The surface covered by this nanobody lay on the late competence development protein ComFB from Oceanospirillales. It consisted of a helical face rich in glutamate and lysine and a neighbouring stretch that exposed a leucine and a phenylalanine. Structures and outcomes alike came from computation, and none was measured in an assay.

Target sequence: MTIEADIKNFYENLVVEELYQKNQQQLFETSELEDIACVALNHLPPRYYRHSVDMAFYLSRQELGEMRKKVEEAVEIGIKVVSEKKR

Starting nanobody: QVQLVESGGALVQPGGSLRLSCAASGFTVSDNHVRWYRQAPGKEREWVAGMLGRLDRTSYEDSVKGRFTISRDDARNTVYLQMNSLKPEDTAVYYCNVFVYTYYWGQGTQVTVSS

Here is the predicted structure of the unmutated complex.
């Protein structure tokens, strides 16, 4: 058993949610979405949690809203970076 | 410094056409992702169309697909929304939007589709 098996970064969940919303009409290919996710996560602070714990129980509505704003902006940065590299 | 100015909103009959303009300054439209949103009375602002300038890609909300076309003129640094086959439900204030280092919005232009 490794410690890594139960530990996840909560921002990964939020980034995936944001990318789903942003990829309306399949604007981005899968590889582009993965690259955007990487850039976005590198612009976000780590927020580790144990996978078996319901993070929504421990986060206030205000705290979760602030995290989603950070994610939205981080994903926008990722879009810009990925678009610049593909020109 | 970053500014977006919408224009071209008007009163038009159902089935008519209208072209909106979003004049940009402080950034180049060809290097950025410029989007159109609209807000009908009593409703939340909703996304309509977007143009990813560097990849020259466009996207549309389902209810406007085939009727609306987003385009740009790089020399004028302006993004357009050509709206055809207009319906009463297209009545809204139309906004353009961009992310540079934060979100910027224009002040909006009113489109009214009525008999």
């Amino acid at each position: 058993m490794t410690i890594e098996a139960d530990i996840k970064n909560f921002y990964e969940n939020l980034v995936v949610e944001e990318l789903y919303q942003k990829n309306q009409q399949q604007l981005f290919e899968t590889s582009e979405l993965e690259d955007i996710a990487c850039v976005a996560l590198n612009h976000l602070p780590p927020r580790y949690y144990r996978h078996s714990v319901d993070m929504a129980f421990y986060l206030s509505r205000q705290e979760l809203g602030e995290m989603r704003k950070k994610v939205e902006e981080a994903v926008e940065i990722g879009i810009k970076v990925v678009s610049e590299k593909k020109r | 410094q970053v500014q977006l100015v919408e224009s071209g909103g008007a009163l038009v009959q159902p089935g008519g056409s209208l072209r909106l303009s979003c004049a940009a300054s402080g950034f180049t439209v060809s290097d950025n992702h410029v989007r159109w949103y609209r807000q009908a009375p009593g409703k939340e602002r909703e996304w309509v169309a977007g143009m990813l300038g560097r990849l020259d890609r466009t996207s549309y909300e389902d209810s406007v697909k085939g009727r609306f076309t987003i385009s740009r003129d790089d020399a004028r640094n302006t993004v357009y929304l050509q709206m055809n086959s207009l319906k009463p439900e297209d009545t809204a204030v139309y906004y353009c939007n961009v992310f540079v280092y934060t979100y910027y919005w224009g002040q909006g232009t009113q489109v009214t589709v009525s008999s």

Residues are numbered sequentially along each chain, not by an antibody scheme. Initially, the binder's CDR2 loop lay against target L27, F28, E32 and the region from S83 to R87, while CDR3 covered target E72, E73, E76 and I77. Each candidate was made by substituting binder residues in the baseline, the best design so far, and was judged against it.

The candidate with L52M, R54T, L55E and T102K was predicted to bind far more weakly than the baseline. Binder L52 had rested on target F28, R54 and L55 around target S83, and T102 had only grazed target E73. No reliable pose emerged, so lost CDR2 packing was only a possible cause.

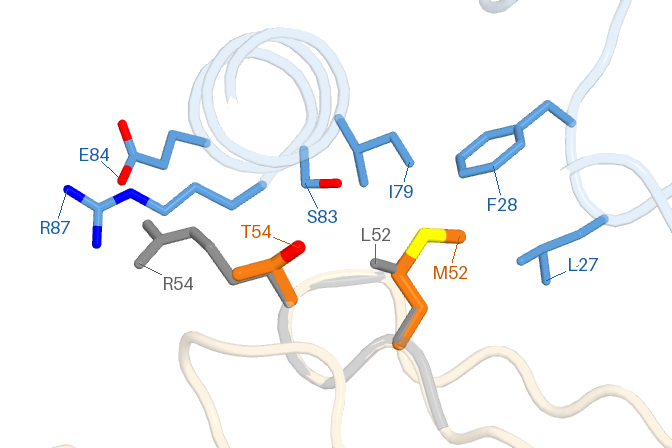
L52M and R54T overlaid on the baseline pose, with old side chains gray, new ones orange and target L27, F28, I79, S83, E84 and R87 blue. These views use one predicted model apiece and draw its polar contacts as dashes; the description keeps to bonds found in a majority of the models.

For this binder, R54I with Y103S greatly hindered predicted binding. Binder R54 had sat beside the like-charged target R87, while Y103 had packed against and hydrogen-bonded to target E72 and E76. The new contacts were uncertain, but serine was probably too small to replace that ring.

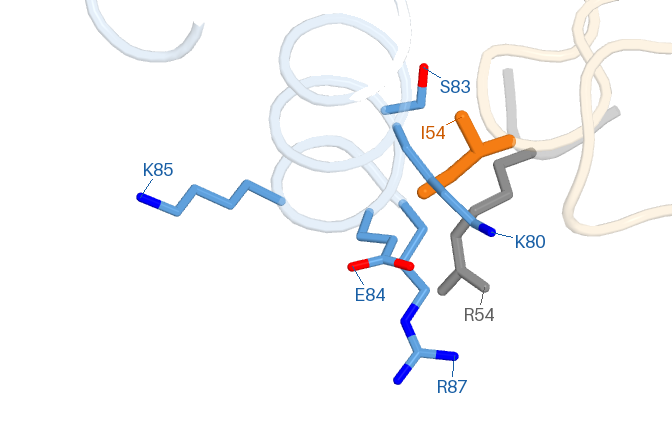
R54I overlaid on the baseline pose near target S83, E84 and R87.

Against the target, the R54G and Y103R candidate performed far worse than the baseline in the prediction. Arginine might have seemed suited to the acidic target E72 and E76, but it displaced an aromatic ring, while glycine removed the side chain lying on target S83. Either could explain why no convincing complex formed.

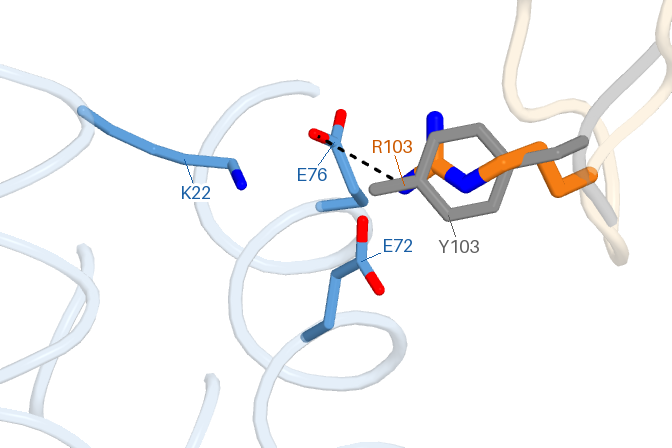
Y103R beside target K22, E72 and E76.

The takeaway for S59T with Y103H was that predicted binding held steady. Binder T59 touched target L27 as well as Q25. H103 still lay against target E72 and E76, though it hydrogen-bonded only to E72, suggesting that another flat ring could serve. Elsewhere, binder R57 gained a salt bridge to target E29 and L55 lost contact with target S83. Neither substitution was kept.

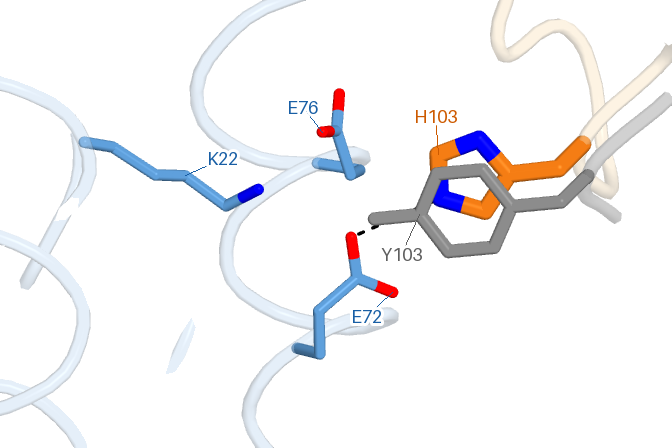
Y103H beside target K22, E72 and E76.

When binding was computed for R57S with V100A, the result was a large loss. Binder R57 had lain against target L27, hydrogen-bonded to its backbone and formed a salt bridge with target E32, whereas V100 had merely brushed target K80. The candidate could not be placed reliably, but losing the arginine seemed the likelier cause.

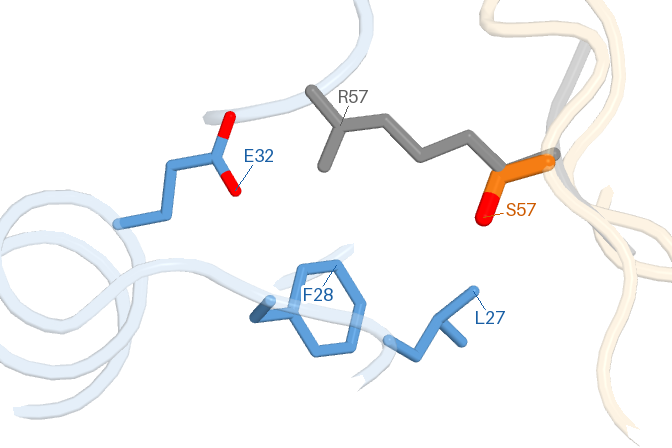
R57S overlaid on the baseline pose near target L27, F28 and E32.

The L52F and L55M candidate was expected to bind far more weakly than the baseline. The leucines had met target F28, and S83 and K86, respectively. Both replacements were hydrophobic, yet no dependable pose resulted, hinting that side-chain shape mattered here.

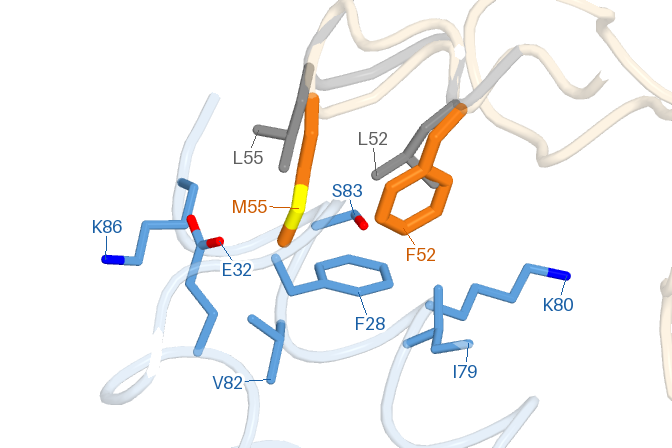
L52F and L55M overlaid on the baseline pose near target F28, I79, S83 and K86.

Together, R35K, L52Y and Y103L severely hindered modelled binding. They altered the binder's salt bridge to target E76, its contact with target F28 and its ring over target E72 and E76. Lysine keeps arginine's charge but lacks its broad hydrogen-bonding head. Without a trustworthy structure, the effects could not be separated.

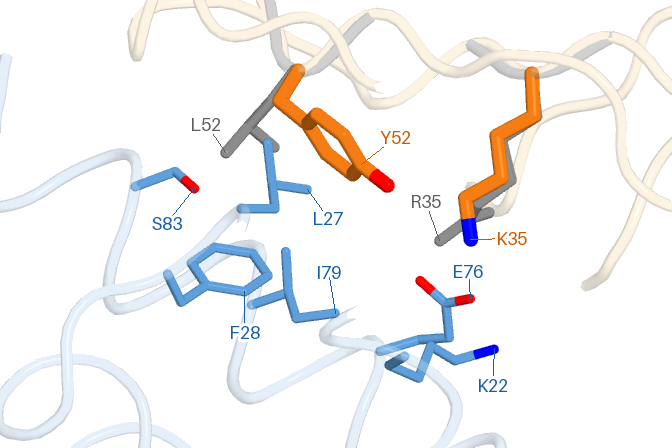
R35K and L52Y overlaid on the baseline pose near target K22, F28 and E76.

The L55Y and Y103V candidate performed far worse than the baseline in the calculation, which left its placement unresolved. Tyrosine may have been too bulky beside target S83 and K86, or valine too short to cover target E72 and E76.

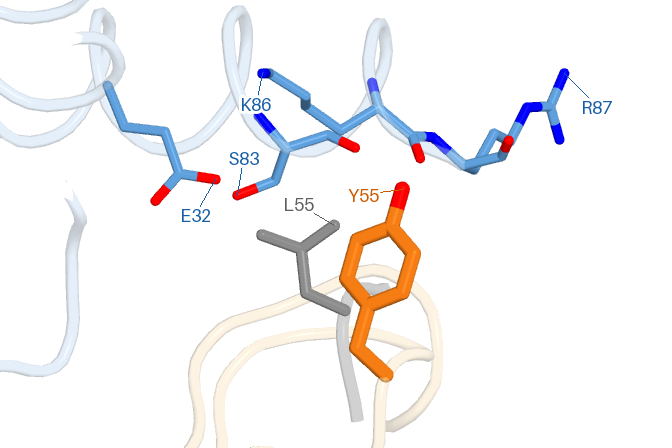
L55Y overlaid on the baseline pose near target E32, S83, K86 and R87.

For R54Y with Y103F, the takeaway was that predicted binding improved greatly. Binder Y54 removed a positive charge beside target R87, extended its packing to target K80, and made a hydrogen bond to target E84 and a backbone hydrogen bond with R87. F103 gave up tyrosine's hydrogen bonds but covered target E73 along with E72 and E76, suggesting that the ring mattered more than the hydroxyl.

The pose also shifted. Binder S30 and D31 engaged target R87 and binder R35 settled against target K22, while binder S59, Y60 and D62 let go of target Q25. Neither substitution could be credited alone, and both entered the baseline.

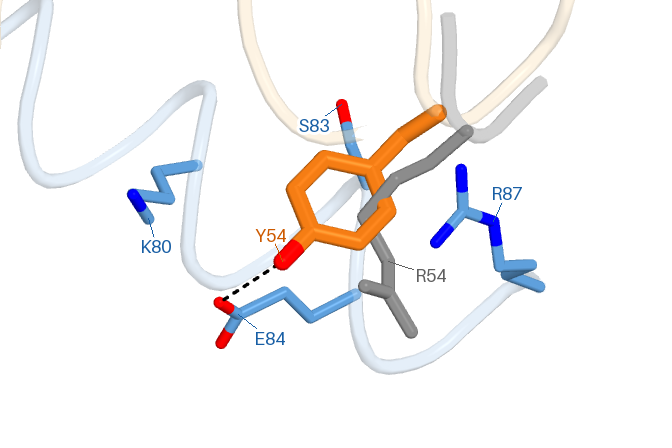
R54Y among target K80, S83, E84 and R87.

Binding computed for R35E with S59M showed a large loss relative to this new baseline. Binder R35 had formed a salt bridge with target E76 and a hydrogen bond with target Q24, and S59 had touched target L27. No firm pose was found, but reversing the charge plausibly turned attraction to E76 into repulsion.

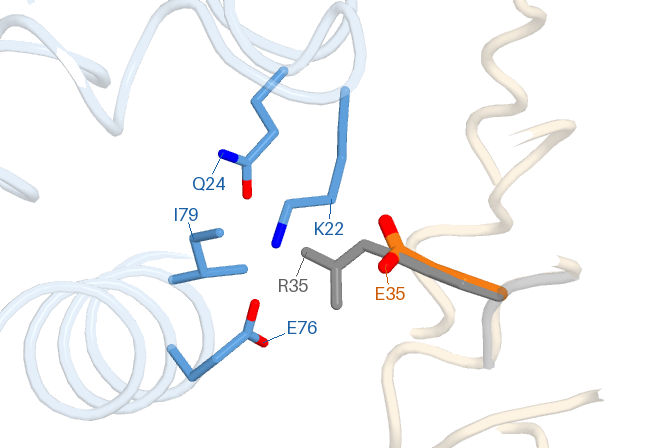
R35E overlaid on the baseline pose near target K22, Q24 and E76.

The candidate with Y54G, L55A, S59E and F103E was predicted to bind far more weakly. It trimmed the side chains covering target S83, K86 and R87, and introduced acids at positions that had faced target L27 and the E72, E73 and E76 cluster. Lost packing and repulsion were both plausible, although the new arrangement remained unknown.

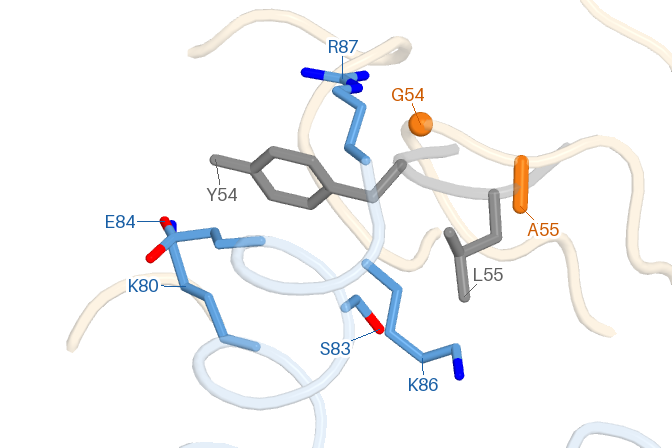
Y54G and L55A overlaid on the baseline pose near target S83, E84, K86 and R87.

The combination of S30L, R35E, Y54F and F103Y sharply hindered predicted binding and gave no credible pose. Binder S30 had made a backbone hydrogen bond with target R87, Y54F removed a hydroxyl near target E84, and F103Y restored a previously tolerated residue. Suspicion again fell on the charge reversal facing target E76, though it was never tested alone.

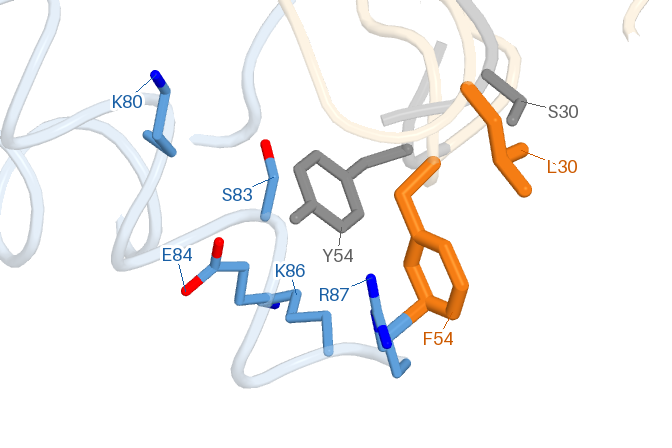
Y54F and S30L near target K80, S83, E84 and R87.

Against the target, the D31S and R57K candidate fared far worse than the baseline in the prediction. Binder D31 had paired with target R87, and R57 with target E32. Serine could not keep the former salt bridge, and lysine perhaps could not reach both E32 and the target L27 backbone. The modelled complex was too uncertain to tell.

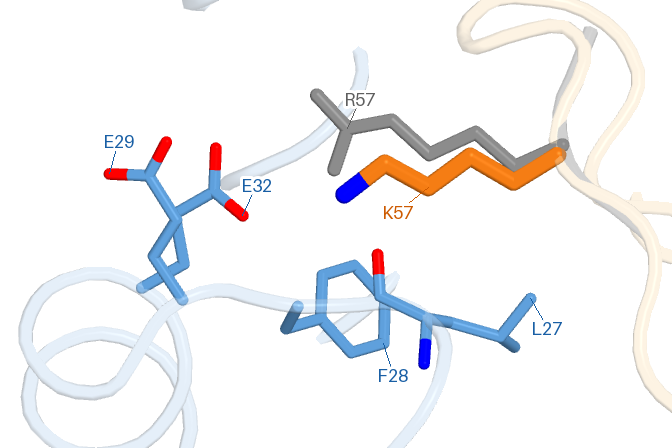
R57K overlaid on the baseline pose near target L27, F28, E29 and E32.

The verdict on H33F, G53L and Y54K was that predicted binding improved. Binder H33 had scarcely reached target L27 and I79, whereas F33 packed against both, and binder L52 also gained contact with I79. L53 made no lasting contact, K54 touched only target S83, and binder S30 and D31 lost their bonds to target R87. Better hydrophobic packing may have outweighed those losses. All three substitutions were carried forward.

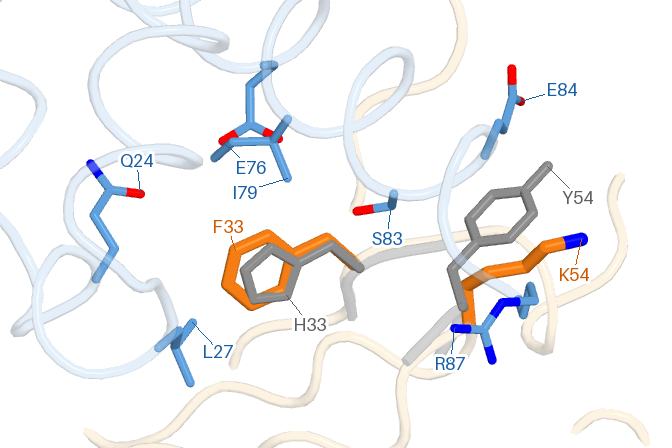
Y54K and H33F with target L27, I79, S83, E84 and R87.

When binding was computed for L53A, K54I, S59N and Y101D, the result was a gain over the baseline. Binder N59 stayed against target L27 and added hydrogen bonds to the backbone of target K22 and N23, a role well suited to its amide. I54 covered target S83, E84 and R87 without bringing a positive charge. Neither binder position 53 nor 101 made steady contact before or after.

Elsewhere, binder D31 regained its salt bridge to target R87, Y37 met target K22 and V100 made a backbone hydrogen bond with target K80, while L52 left target I79. All four substitutions joined the baseline. Isoleucine at binder position 54 had earlier fared badly alongside Y103S, a reminder that a losing combination need not condemn each member.

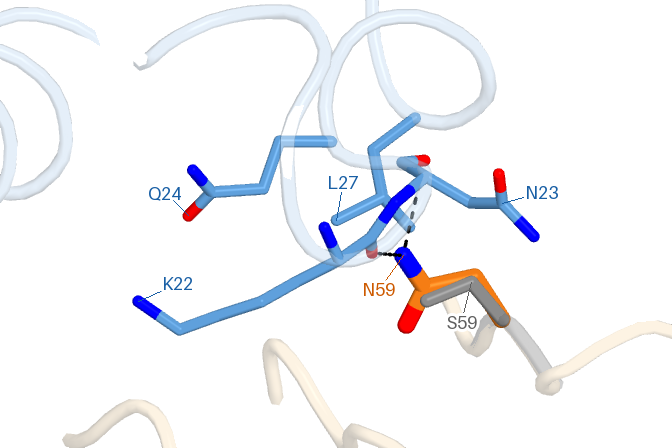
S59N beside target K22, N23, Q24 and L27.

The N32V and L55F candidate was expected to bind far more weakly than that baseline. Binder N32 had only skimmed target K80, so its contacts explained little. Phenylalanine may have fitted poorly where L55 met target S83 and K86, but no reliable pose confirmed this.

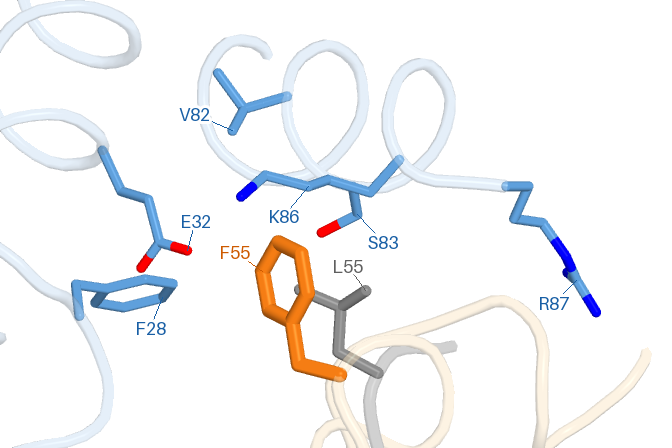
L55F near target F28, V82, S83 and K86.

For this binder, I54W, R57M, F99Y and V100D greatly hindered predicted binding and left the pose unsettled. Methionine could not preserve the salt bridge to target E32, and tryptophan added bulk near target S83. Binder F99 had also rested on target E73, E76 and I77 and, like V100, made a backbone hydrogen bond with target K80. Any of these disturbances might have contributed.

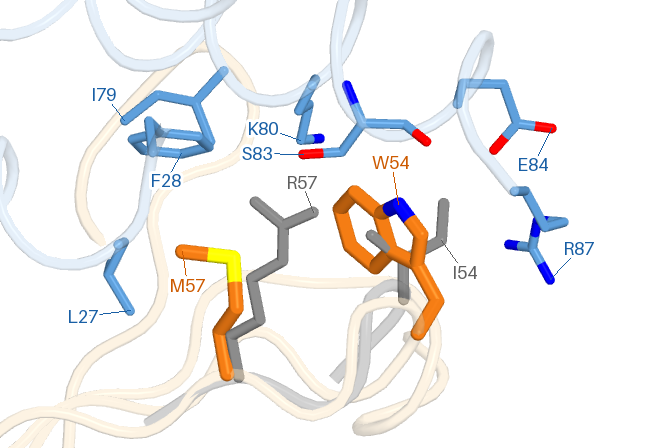
R57M and I54W overlaid on the baseline pose near target L27, F28, S83 and R87.

The L55N, N59Y and F99Y candidate performed far worse in the calculation. It made the contact with target S83 and K86 polar, removed the amide bonded to target K22 and N23, and added a hydroxyl to the ring on target I77. With no dependable structure, the cause stayed open.

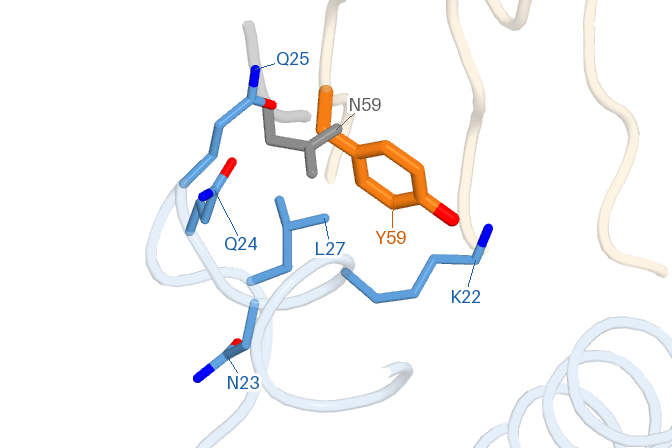
N59Y near target K22, N23, Q25 and L27.

The best design overall therefore carried H33F, G53A, R54I, S59N, Y101D and Y103F. It had a confidently modelled interface and was predicted to bind far better than the starting nanobody.

Final sequence: QVQLVESGGALVQPGGSLRLSCAASGFTVSDNFVRWYRQAPGKEREWVAGMLAILDRTNYEDSVKGRFTISRDDARNTVYLQMNSLKPEDTAVYYCNVFVDTFYWGQGTQVTVSS

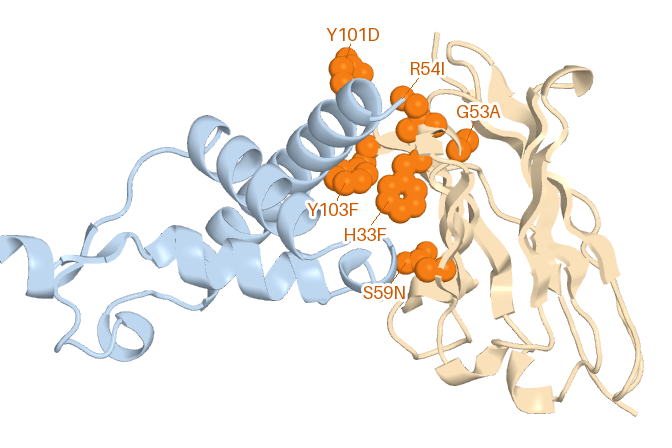
The whole final complex, with the target pale blue, the binder pale orange and the side chains that differ from the start as orange spheres.

For this target, the predictions favored aromatic rings at binder positions 33, 99 and 103, with F33 on target L27 and I79, and F99 and F103 along the helix from target E72 to I77. They favored keeping binder L52 on target F28 and L55 on target S83 and K86. Binder position 54 was more permissive, with tyrosine, lysine and isoleucine each appearing in an improved design. Around this packing, the preferred polar links joined binder R35 to target E76, R57 to target E32, D31 to target R87, and N59 to the backbone of target K22 and N23.

The predictions disfavored candidates that put an acid at binder position 35, replaced R57, L52, L55 or F99, or lacked a ring at 103. Because substitutions always came in groups, each of these preferences remained an inference.